# Side-chain substitutions in a nanobody against a bacterial UPF0251 protein

A surface that mixes charged side chains, small hydrophobic patches and exposed backbone poses a problem of placement. A binder must cover the nonpolar groups while supplying partners for the polar groups it takes out of water. The bacterial UPF0251 protein H5P30_00490 presented such a surface, formed from helix, strand and loop, to a nanobody (VHH).

Target sequence: MRPSKCRFVEFHPEVRLFKPQGIPAAGLSTIELQADELEALRLVDHEGLHHSQAGQRMGVSRATLGRILERARAKVADALLHGHALAIQRK

Starting nanobody: QVQLQESGGGLVEAGGSLRLSCLGSGLTPNFKIDGWFRQAPGKEREFVASIIRNGRSTNYADSVKGRFTISRDNAKNTVYLQMSSLKPEDTAVYYCAGSEGVYNRVWGQGTQVTVSS

Computed backbone of the complex, before any changes:
Amino acid sequence: MRPSKCRFVEFHPEVRLFKPQGIPAAGLSTIELQADELEALRLVDHEGLHHSQAGQRMGVSRATLGRILERARAKVADALLHGHALAIQRK
Amino acid sequence: QVQLQESGGGLVEAGGSLRLSCLGSGLTPNFKIDGWFRQAPGKEREFVASIIRNGRSTNYADSVKGRFTISRDNAKNTVYLQMSSLKPEDTAVYYCAGSEGVYNRVWGQGTQVTVSS
């Protein structure tokens, strides 16, 4: 697999793990949310930027931003629906 | 009732390969086979690999990255673990796991993988 292009990420979260209450982390499957995926969610879904604007902020094309966002949303939905630990990638 | 059945384990020489399968039966629309764990003798069960429902995103424990590949075939209700470059340290019982919602978790019975030096 080819390495992904360098992507500009402004946000650095304090919390690195989200998990269901009452289930020990050792028994949970983990889904890893990449730093660029969290940034895409922040820019589009939290800040409300259009895909082209968010792409410019991250140094990627609109199409690439769209693919990052699609993957990010799928990961979050899967974790919420099935009780996975959602681990945020360290930079 | 949802049941998960692992297969494909066995004895293999170091450097070899095995492919594990986890077949689900009795699945509901909200059930998902999540991935794989393993447990070596005298150790706690540990996460190995996970895959989201649509199959496009995966995650791996650091100890297996680059050597193991998880995949799924939703039409066959099956999740696979392709294991390559096997090491004696990979010797363990491998379990697949799934979930229906957050708190309804299902485990397979496990399949033994033994890697000889």
């Amino acid at each position: 697999m080819r390495p992904s292009k360098c992507r500009f990420v402004e946000f650095h979260p304090e919390v690195r793990l989200f998990k269901p209450q009452g289930i020990p982390a050792a028994g949970l499957s983990t889904i890893e949310l990449q730093a660029d995926e969290l940034e895409a969610l922040r820019l589009v879904d939290h800040e409300g930027l259009h895909h082209s604007q968010a792409g410019q902020r991250m140094g990627v094309s609109r199409a690439t931003l769209g693919r990052i966002l699609e993957r990010a949303r799928a990961k979050v939905a899967d974790a919420l629906l099935h009780g996975h630990a959602l681990a945020i990638q360290r930079k | 009732q949802v049941q998960l059945q692992e297969s494909g384990g066995g004895l293999v020489e170091a450097g070899g390969s095995l492919r594990l399968s986890c077949l689900g039966s009795g699945l509901t629309p909200n059930f998902k086979i999540d991935g794989w764990f393993r447990q070596a003798p005298g150790k706690e069960r540990e996460f190995v690999a996970s895959i989201i429902r649509n199959g496009r995103s995966t995650n791996y424990a650091d100890s297996v990255k680059g050597r193991f590949t998880i995949s799924r075939d939703n039409a066959k209700n099956t999740v696979y673990l392709q294991m390559s470059s096997l090491k004696p340290e990979d010797t363990a019982v491998y379990y697949c796991a799934g979930s229906e919602g957050v708190y309804n978790r299902v485990w397979g019975q496990g399949t033994q993988v033994t890697v000889s030096s």

All structures and binding outcomes described here were computed predictions, not measurements. Residues are numbered sequentially along each chain, without an antibody numbering scheme.

In the starting model, the binder's framework residues Phe37 and Phe47 covered target residues 27 to 30. CDR1 reached target Asp78, His82 and His84, CDR2 lay across a strand and a helix, and CDR3 met the loops around target Gln21 and Gly83. Each step altered the parent sequence, the best design up to that point, and only an improved variant replaced it.

## Step 1: Ile52Asn

Assuming the binder acquired Ile52Asn, the complex was predicted to be much less stable. In CDR2, Ile52 had rested against target Ile31, Ala74 and Asp78. The variant could not be placed reliably, but a polar amide was probably a poor cover for this partly hydrophobic patch.

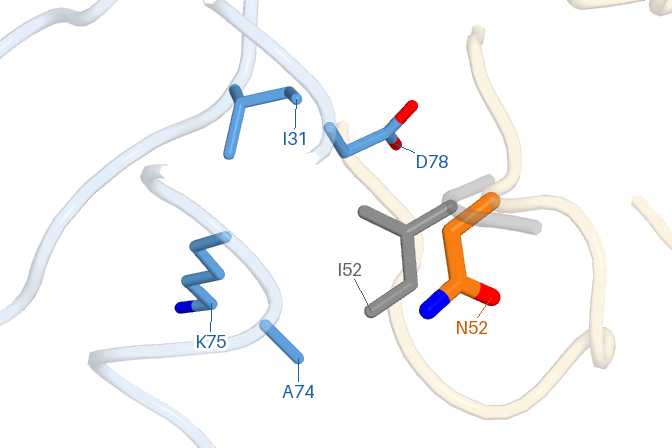
Ile52Asn beside target Ile31, Ala74, Lys75 and Asp78, with the old side chain gray, the new one orange and target residues blue. Here and below, any dashes link polar atoms that lie close in one sampled model; the discussion ignores those that don't recur across predictions.

## Step 2: Phe31Tyr + Arg53Ser + Ser57Asn

This variant's predicted binding fell far below that of the parent sequence. Phe31 in CDR1 had only grazed target His82. In CDR2, the Arg53 backbone had hydrogen-bonded to target Asp78, and Ser57 had lain against target Lys75. No dependable model emerged, and the loss could not be assigned to one substitution.

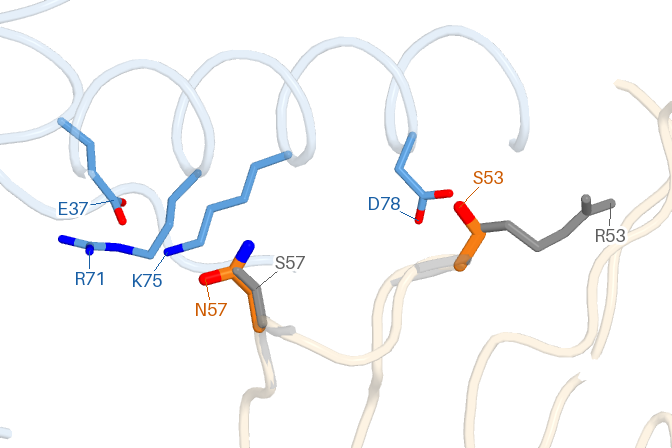
Ser57Asn and Arg53Ser with target Glu37, Arg71, Lys75 and Asp78.

## Step 3: Asn30Met + Ile52Leu + Arg105Pro

Judged against the parent sequence, these substitutions greatly diminished predicted binding. Asn30 in CDR1 and Arg105 in CDR3 had made only glancing contacts, whereas Ile52 packed directly on the target. Proline restricts the backbone and might have distorted CDR3, although the variant's position was too uncertain to tell.

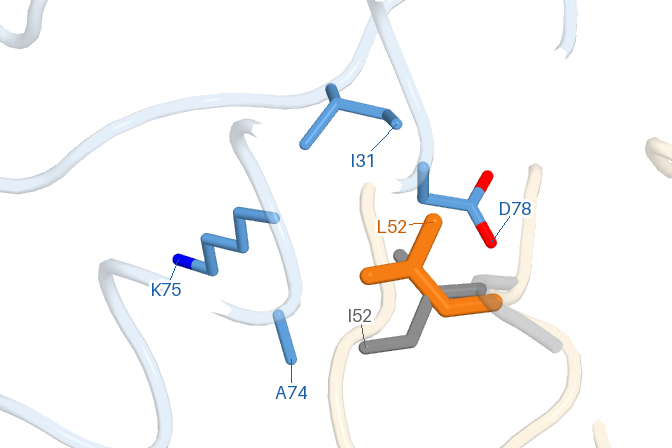
Ile52Leu, superimposed on the earlier design's pose, with target Ile31, Ala74, Lys75 and Asp78.

## Step 4: Ile52Leu

Should Ile52Leu be adopted alone, the target was expected to be held more weakly. No trustworthy arrangement replaced the isoleucine's packing on target Ile31, Ala74 and Asp78. Leucine is similarly hydrophobic but branches farther from the backbone, so shape apparently mattered in this background.

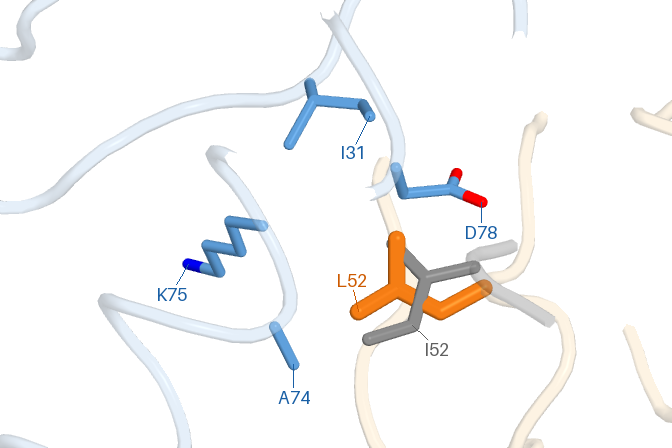
Ile52Leu among target Ile31, Ala74, Lys75 and Asp78.

## Step 5: Arg56Trp

With Arg56Trp, the modelled binder appeared to bind much less tightly. Arg56 in CDR2 had formed a salt bridge with target Glu70, which a neutral indole cannot reproduce. The variant's placement was unresolved, so the lost charge and the added bulk were both possible causes.

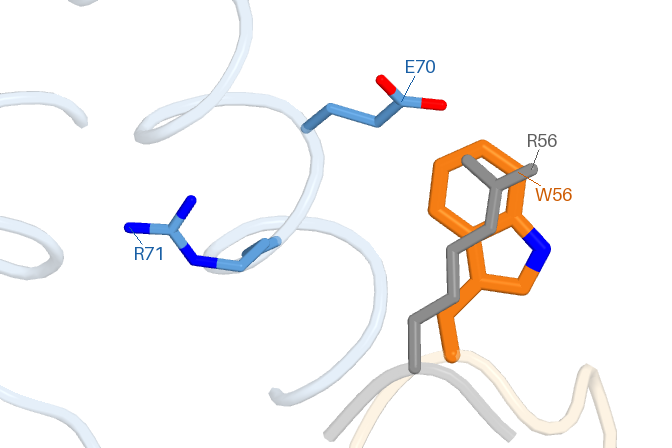
Arg56Trp near target Glu70 and Arg71.

## Step 6: Tyr103Arg

Tyr103Arg was predicted to make the complex less stable. Tyr103 in CDR3 had packed against target Ile23 and hydrogen-bonded to the backbone of target Gln21. A flexible, charged chain probably suited the isoleucine less well than a flat ring, though no firm model showed its contacts.

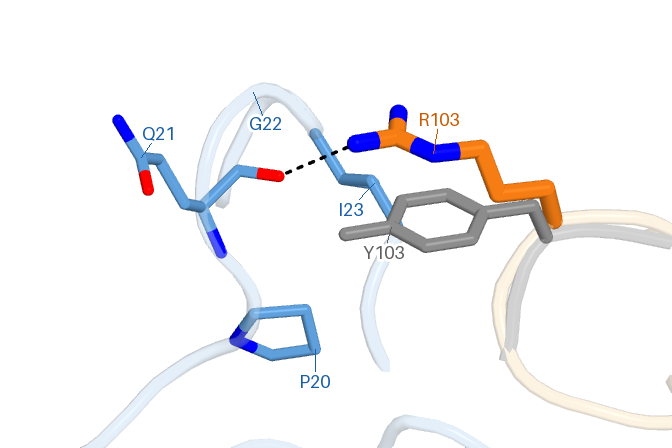
Tyr103Arg with target Pro20, Gln21, Gly22 and Ile23.

## Step 7: Lys32Gln + Ser57Tyr + Tyr103Gln

In computed binding, this variant underperformed the parent sequence by a wide margin. It gave up the salt bridge from CDR1 Lys32 to target Asp78, enlarged the residue beside target Lys75, and removed the ring lying on target Ile23. Without a reliable structure, these effects could not be separated.

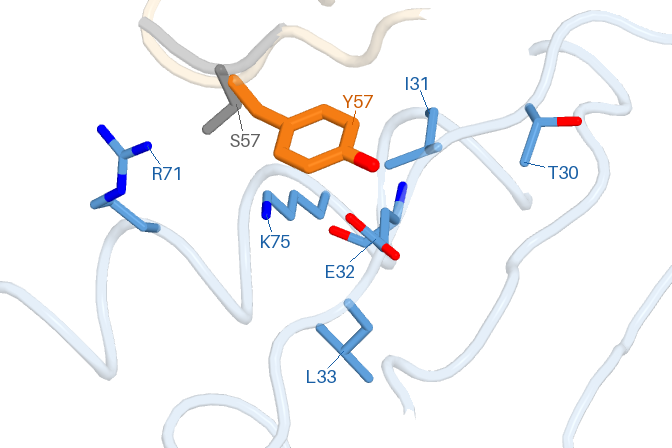
Ser57Tyr, overlaid on the earlier design's pose, with target residues including Ile31, Glu32, Arg71 and Lys75.

## Step 8: Asn59Ser

Relative to the parent sequence, Asn59Ser conferred improved predicted binding. Asn59 in CDR2 had hydrogen-bonded to the backbone of target Thr30. Serine instead bonded to the backbone of target Glu32 and packed against target Ile31, while the binder's framework Lys65 gained a salt bridge with that same glutamate. The shorter side chain may have allowed a closer fit along the strand. This variant became the parent sequence.

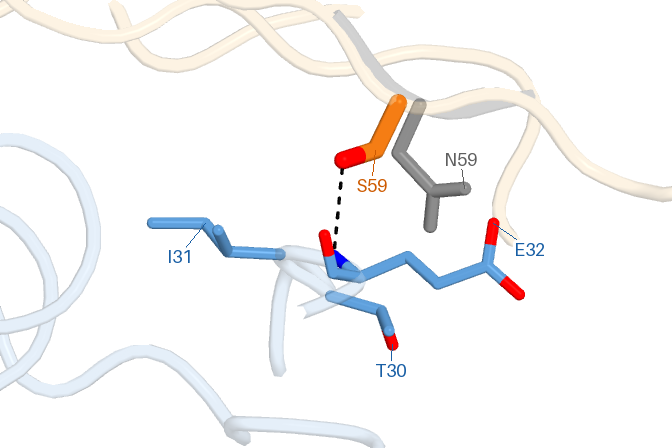
Asn59Ser alongside target Thr30, Ile31 and Glu32.

## Step 9: Gly101Trp

Should the binder take on Gly101Trp, the target was expected to be held more weakly. Gly101 in CDR3 had skimmed target Leu81 and His82. Tryptophan packed on that leucine, but the binder's Val102 lost its contact with target Pro20. The large ring seemed to gain its contact at the expense of the rest of the loop.

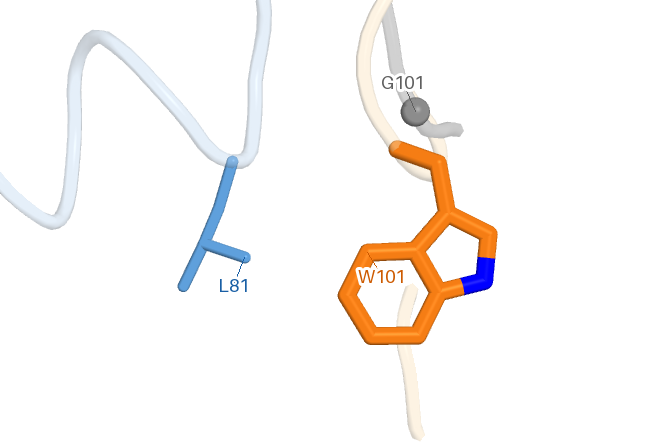
Gly101Trp next to target Leu81.

## Step 10: Ser50Asn + Asn54Leu + Arg105Asn

With these substitutions, the binder appeared in the prediction to bind far less tightly. Ser50 in CDR2 had hydrogen-bonded to the backbone of target Thr30, while Asn54 and Arg105 were peripheral. A longer side chain at position 50 might have upset that bond, but the variant gave no credible arrangement to inspect.

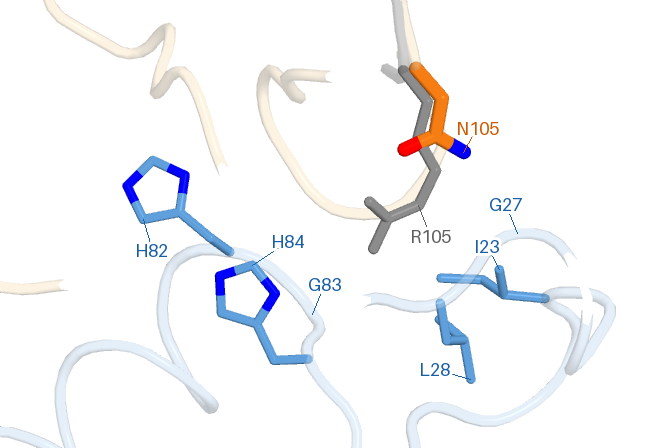
Arg105Asn, placed on the earlier design's pose, with target Ile23, Gly27, Leu28, His82, Gly83 and His84.

## Step 11: Lys32Gly + Ile52Leu + Ser99Lys

Assuming the binder acquired all three, the complex was predicted to be much more stable. Gly32 kept no persistent contact, giving up the lysine's salt bridge with target Asp78 and hydrogen bond to target His84. Leu52 packed against target Ile31, Ala74, Lys75 and Asp78, where isoleucine in the parent sequence had met only Ala74 and Asp78. In CDR3, Ser99 had hydrogen-bonded to target His82, whereas Lys99 reached the backbone of both His82 and Gly83.

Neighbouring contacts shifted too. The binder's Asp34 moved its hydrogen bond from target His84 to target Ser29, which binder Arg105 also engaged, and binder Arg53 settled against target His82. Binder Val102 lost target Pro20, and Tyr103 lost its bond to target Gln21.

Because Ile52Leu alone had been unfavorable, its effect probably depended on its surroundings. Removing Lys32 may have made room for the rearrangement, but this step could not apportion credit. All three substitutions were carried forward.

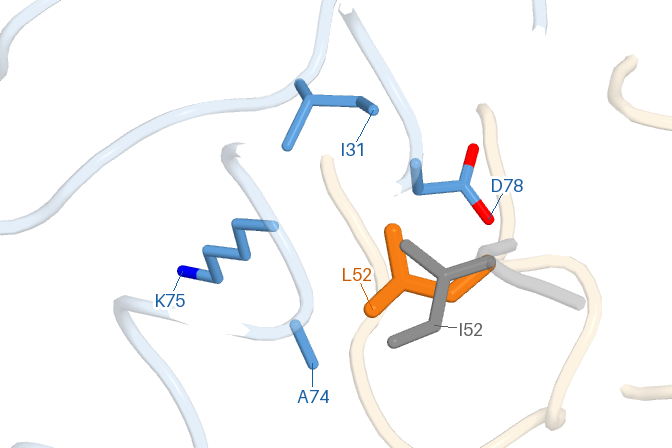
Ile52Leu with target Ile31, Ala74, Lys75 and Asp78.

## Step 12: Gly35Met + Ser50Asn + Ser59Asn

This variant's modelled binding was far poorer than that of the new parent sequence. Gly35 in CDR1 had sat at the edge of target Ser29, and Ser50 and Ser59 had bonded to the backbone of target Thr30 and Glu32. All three side chains grew beside the strand, suggesting crowding, though no settled structure confirmed it.

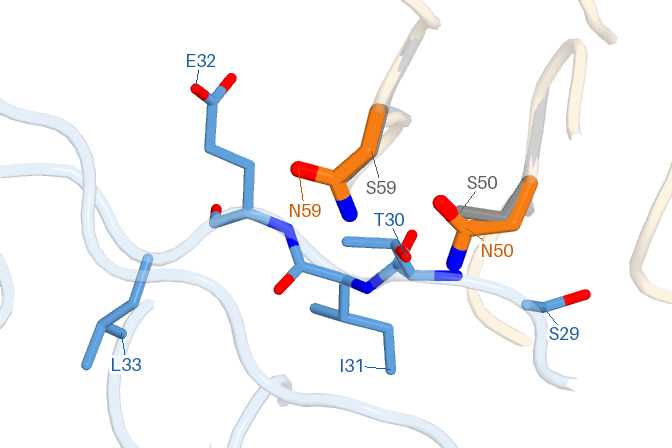
Ser59Asn and Ser50Asn, superimposed on the earlier design's pose, along target Ser29 to Leu33.

## Step 13: Lys99Ser

Judged against the parent sequence, Lys99Ser diminished predicted binding. Serine only brushed target His82, losing the lysine's hydrogen bonds to the backbone of target His82 and Gly83. Binder Val102 and Tyr103 regained their contacts with target Pro20 and Gln21, but these did not compensate. This isolated a contribution from Lys99, whose long chain and terminal amine probably suited backbone carbonyls at the end of the helix.

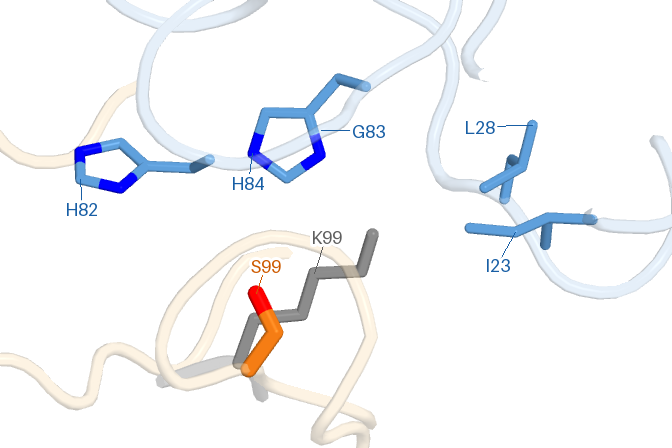
Lys99Ser with target Ile23, Leu28, His82, Gly83 and His84.

## Step 14: Ser50Pro + Leu52Thr + Arg56Ile

Should this set be adopted, the target was expected to be held much more weakly. It removed the hydroxyl facing target Thr30, put a smaller, more polar residue on the patch around target Ala74, and deleted the charge paired with target Glu70. Any of these CDR2 changes could have contributed, and the new contacts remained undetermined.

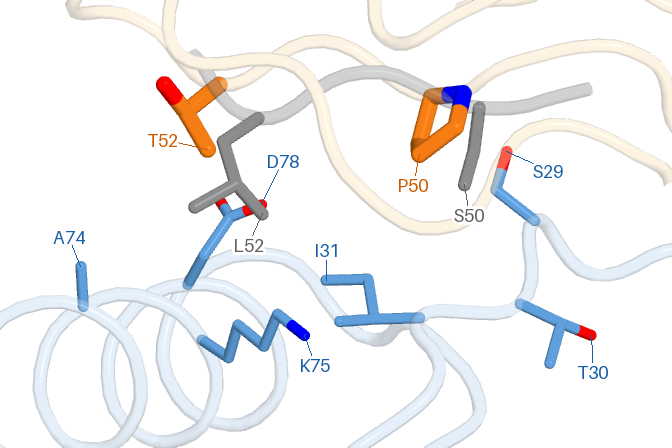
Leu52Thr and Ser50Pro with target Ser29, Thr30, Ile31, Ala74, Lys75 and Asp78.

## Step 15: Arg53Gly + Lys99Ser + Val102Ile

With this combination, predicted binding was much looser. Arg53 and Lys99 had both engaged target His82, and Val102 had rested on target Gly83. The variant could not be positioned with confidence. Its deficit exceeded that of Lys99Ser alone, suggesting a further cost from losing the arginine, enlarging the valine, or both.

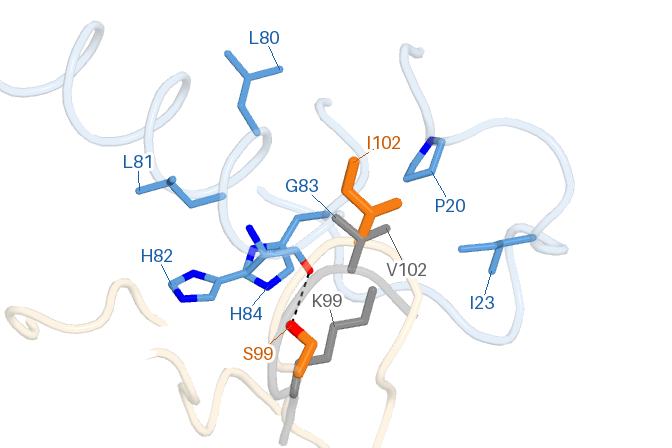
Val102Ile and Lys99Ser with target Pro20, Ile23 and Leu80 to His84.

## Step 16: Lys99Ser + Gly101Thr + Arg105Tyr

Assuming these CDR3 substitutions were made, the complex was predicted to be far less stable. Besides removing Lys99, they added bulk near target His82 and replaced Arg105, which by then hydrogen-bonded to target Ser29 and the backbone of target Gly27. Tyrosine could hardly mimic a guanidinium group, but no reliable model identified the main cause.

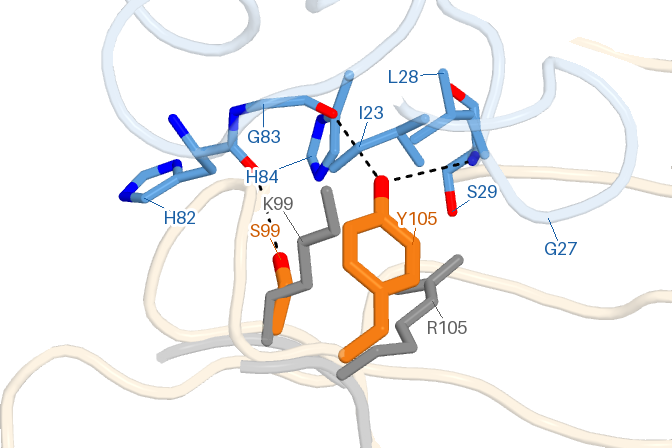
Arg105Tyr and Lys99Ser with target Ile23, Gly27 to Ser29 and His82 to His84.

## Step 17: Ser57Val + Ser59Glu + Val102Ile

The computed binding of this variant trailed the parent sequence badly. Ser57 had lain against target Lys75, Ser59 against target Ile31 and Glu32, and Val102 against target Gly83. Glu59 would have brought a negative charge close to target Glu32, but with the binding geometry uncertain, repulsion remained only one possible explanation.

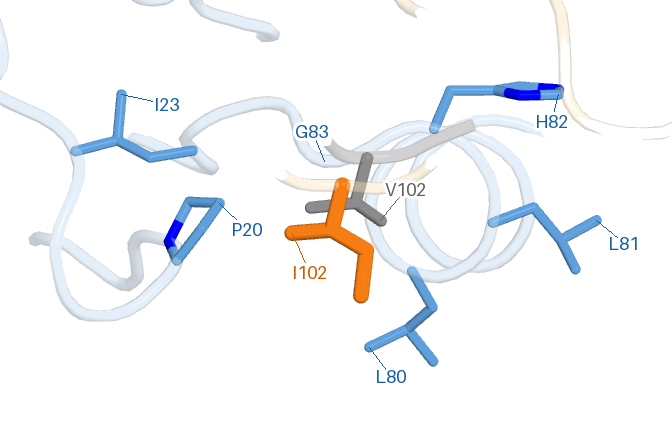
Val102Ile with target Pro20, Ile23 and Leu80 to Gly83.

## Step 18: Ser59Asn + Lys99Ser + Val102Pro

Against the parent sequence, this set greatly reduced predicted binding. It withdrew the side chains bonded to the backbone of target Glu32, His82 and Gly83, and put a rigid proline in CDR3. No convincing arrangement was found, although the result agreed with the earlier single substitutions at binder positions 59 and 99.

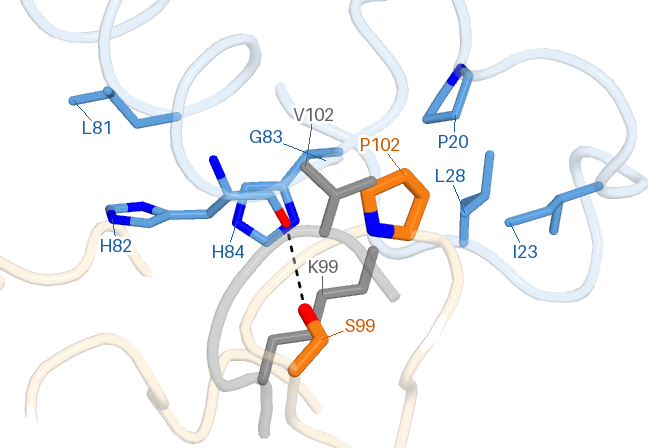
Val102Pro and Lys99Ser with target Pro20, Ile23, Leu28 and Leu81 to His84.

## The final design: Lys32Gly + Ile52Leu + Asn59Ser + Ser99Lys

The best design overall came from step 11 and retained the substitution from step 8. It was predicted to bind far better than the starting nanobody, although its modelled interface was only moderately certain.

Final nanobody: QVQLQESGGGLVEAGGSLRLSCLGSGLTPNFGIDGWFRQAPGKEREFVASILRNGRSTSYADSVKGRFTISRDNAKNTVYLQMSSLKPEDTAVYYCAGKEGVYNRVWGQGTQVTVSS

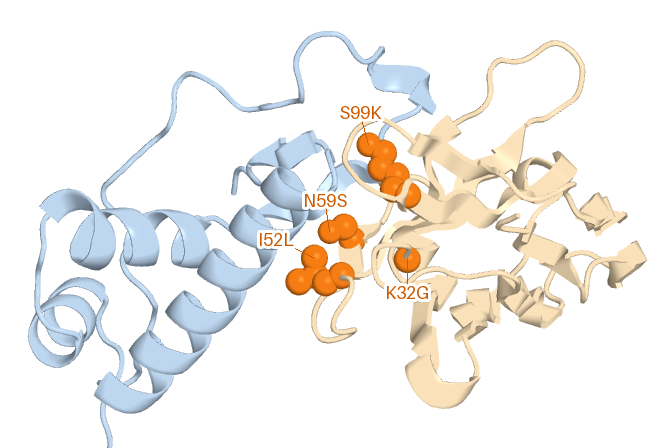
The whole final complex, with the target pale blue, the binder pale orange and the side chains that differ from the start as orange spheres.

## What this target wants from a binder

Along the target strand from Ser29 to Glu32, the predictions favored small hydrogen-bonding side chains: serine at binder position 59 and, less directly tested, at position 50. Framework Phe37, Phe47 and Lys65 flanked this region but were never varied.

Against the target helix, they favored an aliphatic residue at binder position 52, with leucine appearing in an improved design only alongside Gly32 and Lys99. Positive charge was preferred at position 56, opposite target Glu70, and at position 99, facing the backbone of target His82 and Gly83. Binder Tyr103 covered target Ile23, while Arg53 and Arg105 supplied hydrogen bonds whose individual value was not isolated.

The predictions argued against asparagine at binder position 52, tryptophan at 56 or 101, arginine at 103, and probably larger side chains beside the strand. Overall, they favored side chains of the right length to reach the target's backbone, with hydrophobic packing chosen to fit the neighbouring residues.